Varying a minibinder against a Bacteroides DUF6984 protein

The target is a DUF6984 domain-containing protein from Bacteroides: MRHPTALEIQLLEELICRSHNTFPLNWKSNLLVSDLSDGGMGSLALHPHGIDDYKEHHWGSQASDCLFDDIDGITVVASLYLDEKGELYELDIWKTNWNPLIDIPITYRDV

The starting binder is a 78-residue minibinder: QKKIIMSRKEIEVYLAKLEKHSNILVKDIGITPEAVEQLRQRVLDSLDRLEGISPEERKMFESLLEEILELIRIKIAQ

The site spans several target strands and nearby loops. It offers the acidic side chains of Asp38, Glu90 and Asp92, the hydroxyls of Ser37 and Ser43, and the aromatic rings of Tyr81, Trp94 and Trp98. The binder lays its first helix across this surface, with a little help from its second. All structures and binding outcomes here come from computed models, and none has been measured.

Each step edits the template, meaning the best design so far, and is judged against it.

We begin with Leu18Pro. Predicted engagement of the target by this variant wanes. Leu18, in the binder's first helix, rests against target Trp98, whereas the proline variant cannot be placed reliably on the target. Proline lacks the backbone NH needed for helical hydrogen bonding, so it probably disturbs the helix as well as removing a nonpolar contact. Leu18 stays.

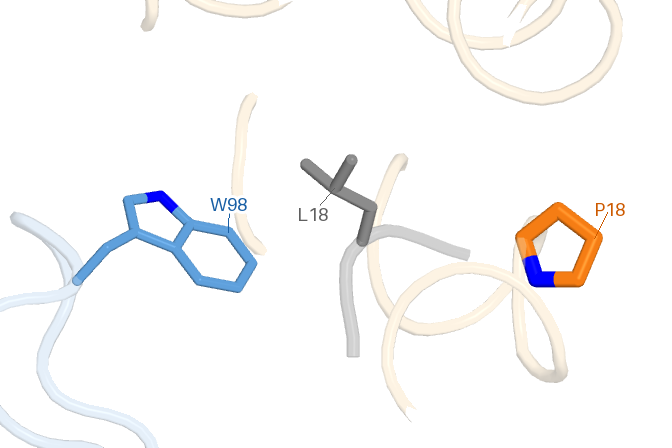
Leu18Pro near target Trp98, with the variant laid onto the earlier pose, the old side chain gray, the new one orange and the target blue. Each close-up shows one of several predicted models, with close polar atoms joined by dashes; only those that persist from model to model count as bonds in the text.

The next step pairs Glu10Asp with Lys17Thr, both in the first helix. In a word, the prediction is worse. In the template, Glu10 hydrogen bonds to target Ser37, while Lys17 forms a salt bridge with target Asp92 and hydrogen bonds to Ser43 and the Ile93 backbone. The variant has no trustworthy pose. Shorter side chains may fall short of these partners, but the two effects cannot be separated. Neither edit is kept.

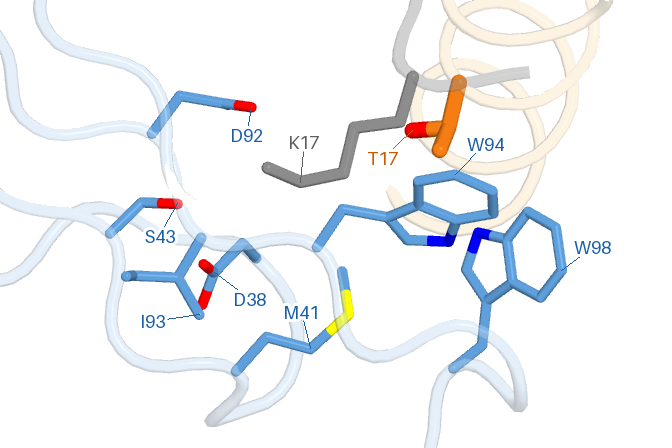
Lys17Thr among target residues including Ser43, Asp92, Ile93 and Trp94.

With Val13Arg, the modelled interaction with the target benefits. Valine at this first-helix position touches only target Asp38. Arginine lies along target Leu36 and Ser37 and forms salt bridges with Glu90 and Asp92. Both its reach and its positive charge plausibly help beside this acidic patch. The variant becomes the template.

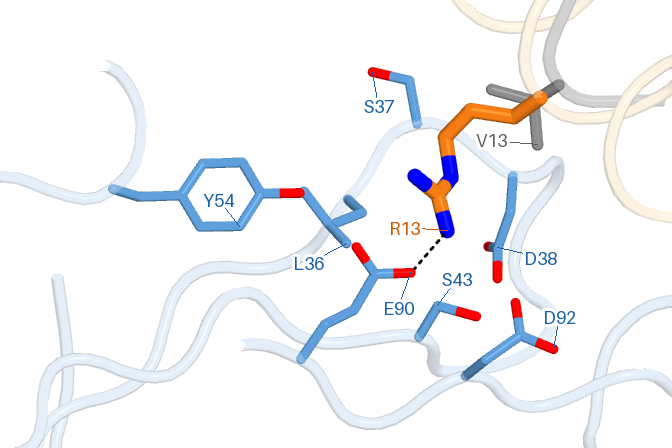
Val13Arg with target Leu36, Ser37, Asp38, Glu90 and Asp92.

Next comes Glu10Arg, and predicted engagement falls sharply. The new arginine keeps glutamate's contact with target Ser37 and pairs with Glu90 and Asp92, but the binder shifts. Although some contacts appear elsewhere, binder Arg13 loses target Leu36 and its bridge to Asp92, and binder Lys17 leaves Asp38. The arginines may be competing for the same carboxylates, so weigh any new salt bridge against what it displaces. Glu10 stays.

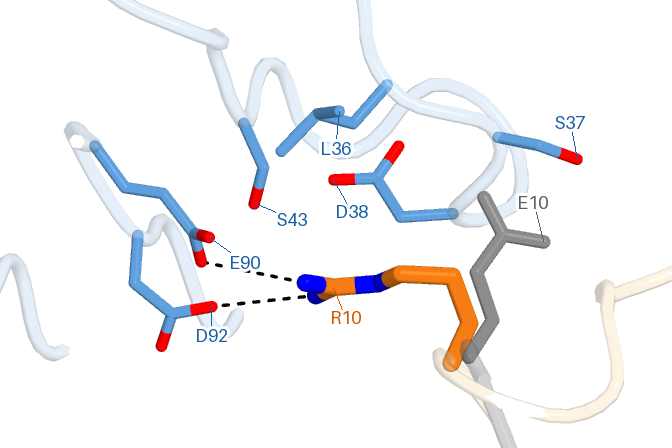
Glu10Arg near target Ser37, Glu90 and Asp92, with the old binder laid onto the new pose.

If I had to sum up the prediction for Arg13Leu in a word, it would be worse. Leucine sits against target Ser37 and Asp38, giving up arginine's contact with Leu36 and its bridges to Glu90 and Asp92. In this template, the branched nonpolar side chain apparently does not repay those losses, and Arg13 is retained.

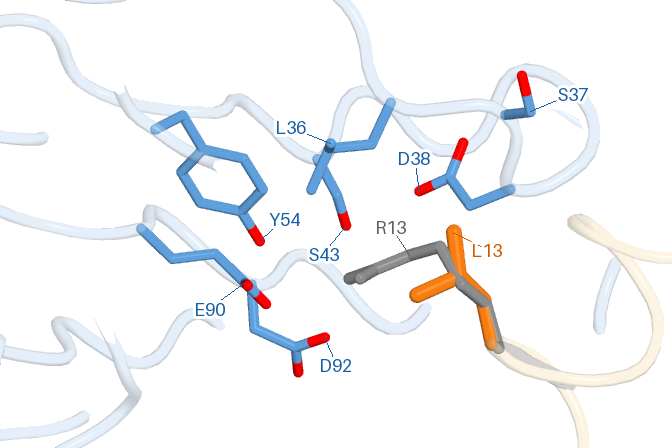
Arg13Leu with target Leu36, Ser37, Asp38, Glu90 and Asp92.

The computed interaction between the target and the Lys20Arg variant benefits. Lys20, further along the first helix, leans on target Tyr81. Arginine preserves that contact and adds salt bridges to Glu90 and Asp92, probably because its longer side chain and broad guanidinium group reach carboxylates that lysine misses. Even an edit that conserves charge can change the pairing. Arg20 joins Arg13 in the template.

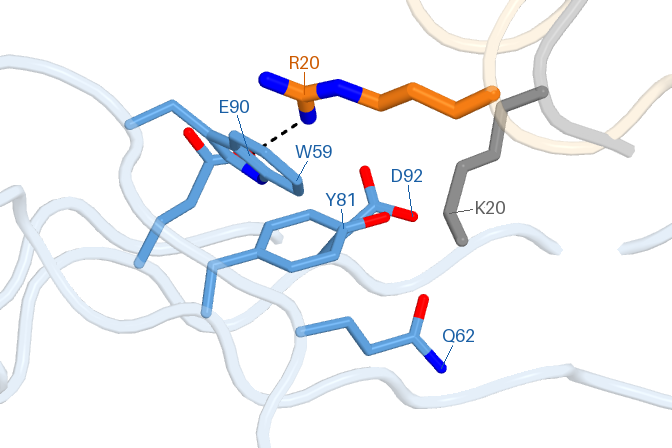
Lys20Arg beside target Tyr81, Glu90 and Asp92.

Engagement by the Ile29Ser variant is predicted to weaken. Ile29, late in the first helix, covers parts of target Trp94 and Thr96, while serine makes no lasting contact. A small polar side chain seems a poor substitute for nonpolar bulk beside the indole ring. The template keeps Ile29.

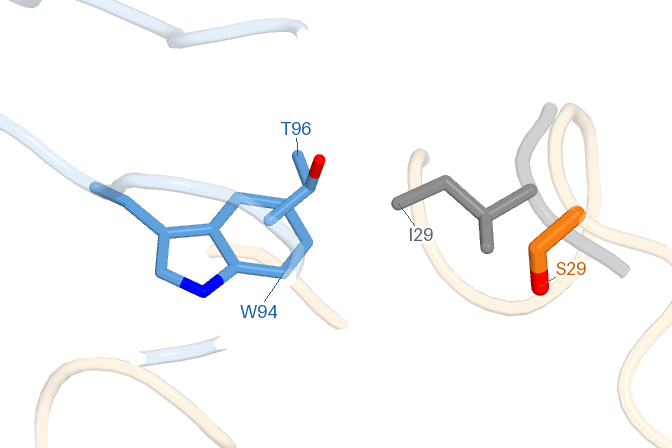
Ile29Ser beside target Trp94 and Thr96.

For Tyr14Phe, the one-word prediction is better. Either ring at this first-helix position lies against target Trp98, so the contacts do not explain the gain. One possibility is that removing the hydroxyl spares the cost of partly burying a polar group. Phe14 is carried forward.

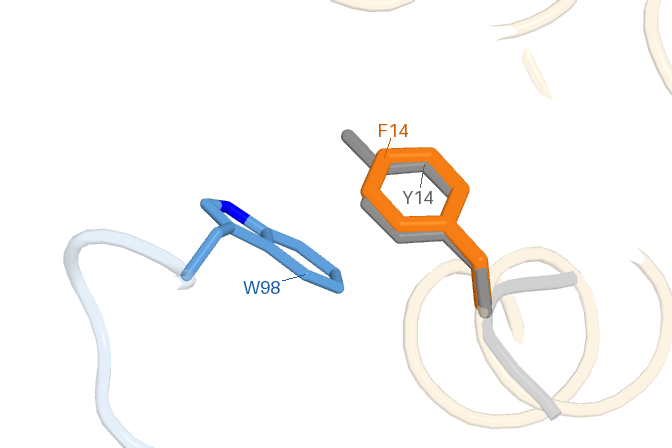
Tyr14Phe against target Trp98.

When Glu10Asn and Leu44Lys are made together, the modelled interaction suffers greatly. Asn10 touches target Ser37 as glutamate does, and binder position 44, in the second helix, has no stable target contact in either form. Binder Arg42 even gains a hydrogen bond to the target's Trp98 backbone, leaving the loss unexplained by contacts. Removing the charge at 10 could matter, or lysine at 44 could unsettle the binder's own fold. Both edits are dropped.

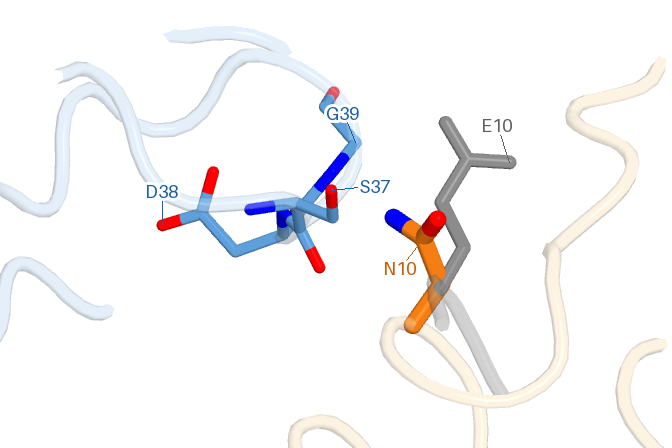
Glu10Asn beside target Ser37, Asp38 and Gly39.

With Lys17Asn, predicted engagement drops steeply. Lys17 lies among target Met41, Trp94 and Trp98, bridges to Asp38 and Asp92, and hydrogen bonds to Ser43 and the Ile93 backbone. Asparagine retains only the Trp94 contact. Nearby, binder Arg20 loses its bridge to target Glu90 and binder His21 its hydrogen bond to Asp92. New contacts from binder Glu10 to target Asp38 and Gly39 do not appear to compensate. Lysine seems to organize a whole network, and it stays.

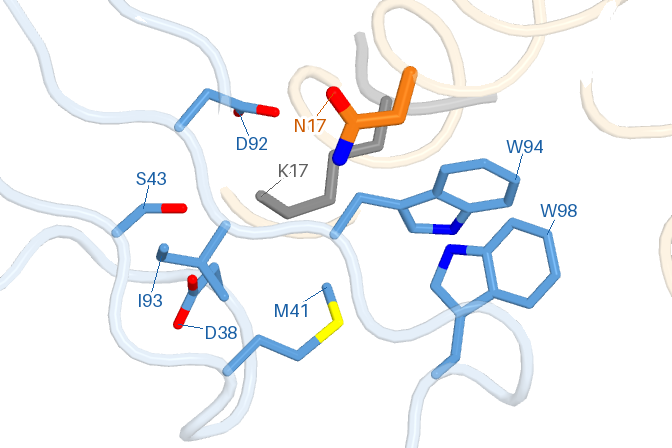
Lys17Asn among target Asp38, Met41, Ser43, Asp92, Ile93, Trp94 and Trp98.

Summed up briefly, the prediction for Leu25Tyr is far worse. Both side chains reach target Trp94 from the first helix, and the only contact lost is between binder Lys17 and target Asp38. That hardly accounts for so large a drop, although a rigid ring may fit poorly in the space leucine fills. Leu25 remains.

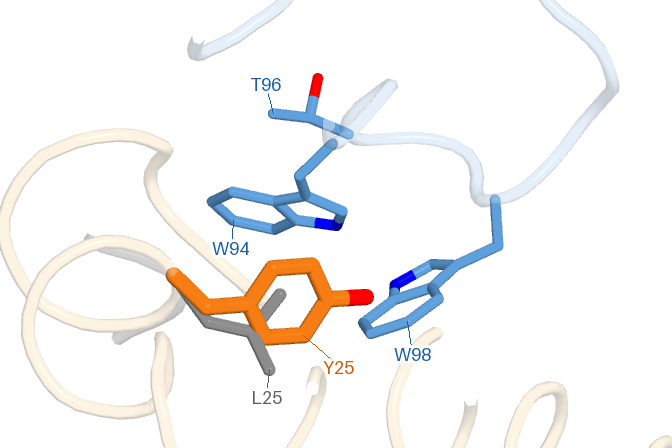
Leu25Tyr near target Trp94, Thr96 and Trp98.

The predicted interaction with the Arg20Pro variant suffers badly. Arg20 contacts target Tyr81 and bridges to Glu90 and Asp92, but with proline no dependable binding arrangement emerges. Proline cannot make those bridges and probably also distorts the helix that carries most of the interface. The edit is set aside.

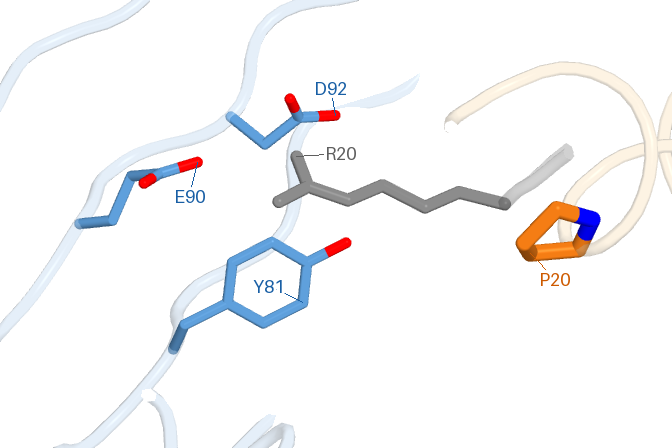
Arg20Pro with target Tyr81, Glu90 and Asp92.

The following step combines Arg20Asn and Leu39Ile, and computed engagement declines severely. Asn20 has no steady hold on the target, forfeiting Tyr81, Glu90 and Asp92. In the second helix, Ile39 still meets target Trp98 as leucine does. The contacts make position 20 the likelier cause, though this step does not isolate it. The template is unchanged.

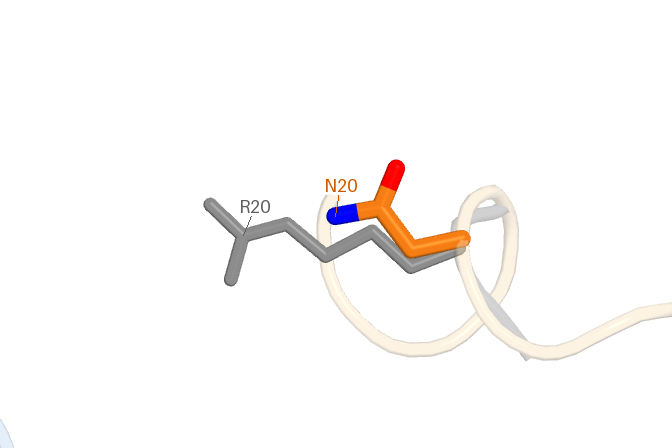
Arg20Asn, with the old binder laid onto the new pose and no target residue near enough to be drawn.

My short verdict on Lys17Leu is that predicted binding is much worse. Leucine preserves contact with target Trp94 and Trp98 but loses Met41 and all of lysine's salt bridges and hydrogen bonds. Binder Arg13 picks up a hydrogen bond to target Ser43 while letting go of Leu36. Alongside the asparagine result, this suggests that position 17 needs both a long stem and a charged tip. Lys17 is kept.

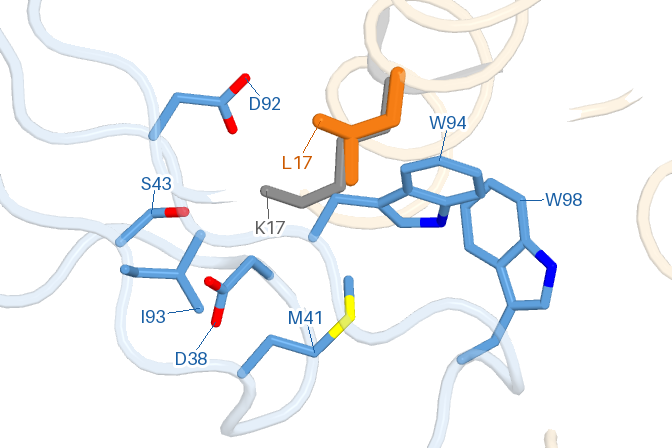
Lys17Leu among target residues including Asp38, Ser43, Asp92, Trp94 and Trp98.

With Leu25Phe, the modelled interaction suffers heavily. Phenylalanine keeps leucine's contact with target Trp94 and adds Trp98, and binder Arg42 gains a hydrogen bond to the Trp98 backbone. However, binder Ile24 loses target Val77. Since tyrosine also fares poorly here, the ring is a likelier problem than the hydroxyl, perhaps because it changes how the helix sits. Extra contacts need not mean a better fit, and Leu25 stays.

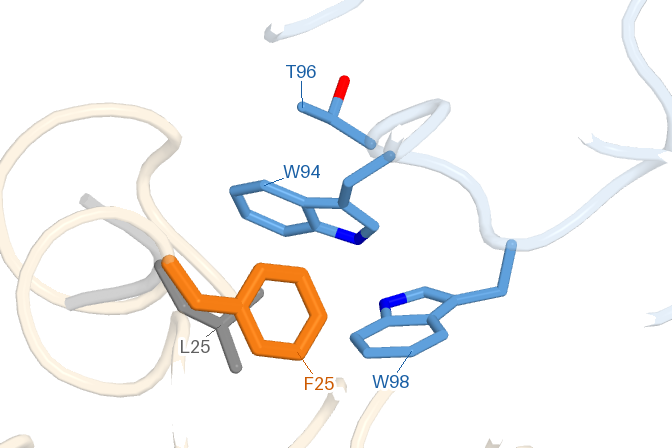
Leu25Phe near target Trp94, Thr96 and Trp98.

Predicted engagement by the Arg42Met variant persists about unchanged. Arg42, in the second helix, only grazes target Trp98, and methionine makes no consistent contact. Binder Leu39 also slips off Trp98 at little apparent cost, suggesting that this edge of the interface contributes little. With no clear gain, the template retains Arg42.

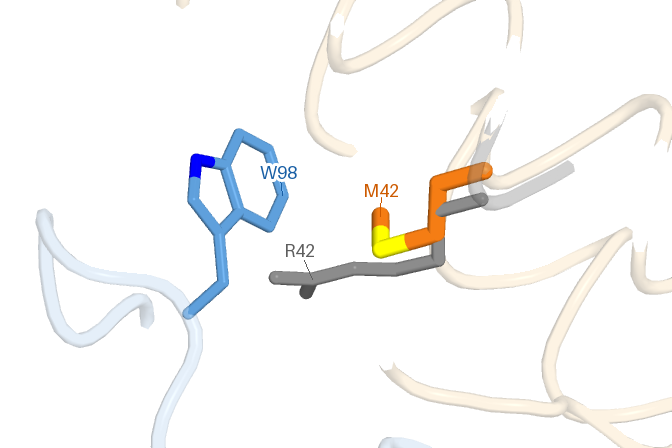
Arg42Met near target Trp98.

For Ile4Met together with Arg13Met, the prediction in a word is better. Ile4, in a binder loop, just brushes target Asn99, and Met4 finds no regular partner. Met13 keeps arginine's contacts with target Ser37 and Asp38 but gives up Leu36 and the bridge to Glu90. These contacts do not explain the gain, and neither edit can take sole credit. Unlike when leucine is tried at 13, binder Arg20 now pairs with target Glu90 and Asp92, which may make the charge at 13 dispensable. Both edits are kept.

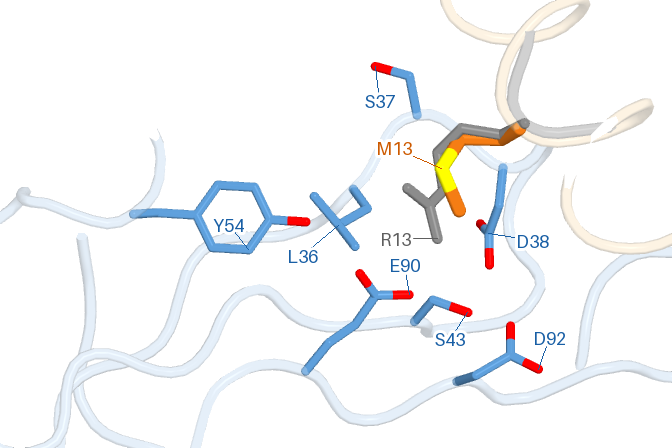
Arg13Met with target Leu36, Ser37, Asp38, Glu90 and Asp92.

The variant with Met4 and Met13 is the best of the series. It carries Ile4Met, Val13Met, Tyr14Phe and Lys20Arg relative to the start, and is predicted to bind far better, with a confidently modelled interface.

Its sequence is: QKKMIMSRKEIEMFLAKLERHSNILVKDIGITPEAVEQLRQRVLDSLDRLEGISPEERKMFESLLEEILELIRIKIAQ

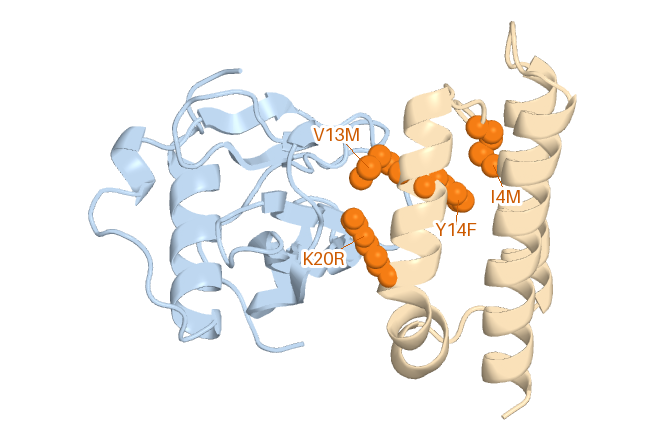
The whole final complex, with the target pale blue, the binder pale orange and side chains that differ from the start as orange spheres.

Against this target, the predictions favor an unbroken first helix that delivers long, positive side chains to the acidic patch. Lysine is preferred at binder position 17, where it meets target Trp94 and Trp98 and bonds to Asp38, Ser43, Asp92 and the Ile93 backbone. Arginine is preferred at 20, pairing with target Glu90 and Asp92, while binder His21, never varied, also bonds to Asp92. Position 13 does well with a long, flexible side chain: arginine or, alongside Arg20 and Met4, methionine. Glutamate remains the favored choice at 10.

Around target Trp94 and Trp98, the predictions favor nonpolar side chains of fitting size: phenylalanine at binder position 14, leucine at 18 and 25, and isoleucine at 29. They argue against proline in the binding helix, shorter neutral residues at 17 or 20, a competing arginine at 10, aromatic rings at 25 and a small polar residue at 29.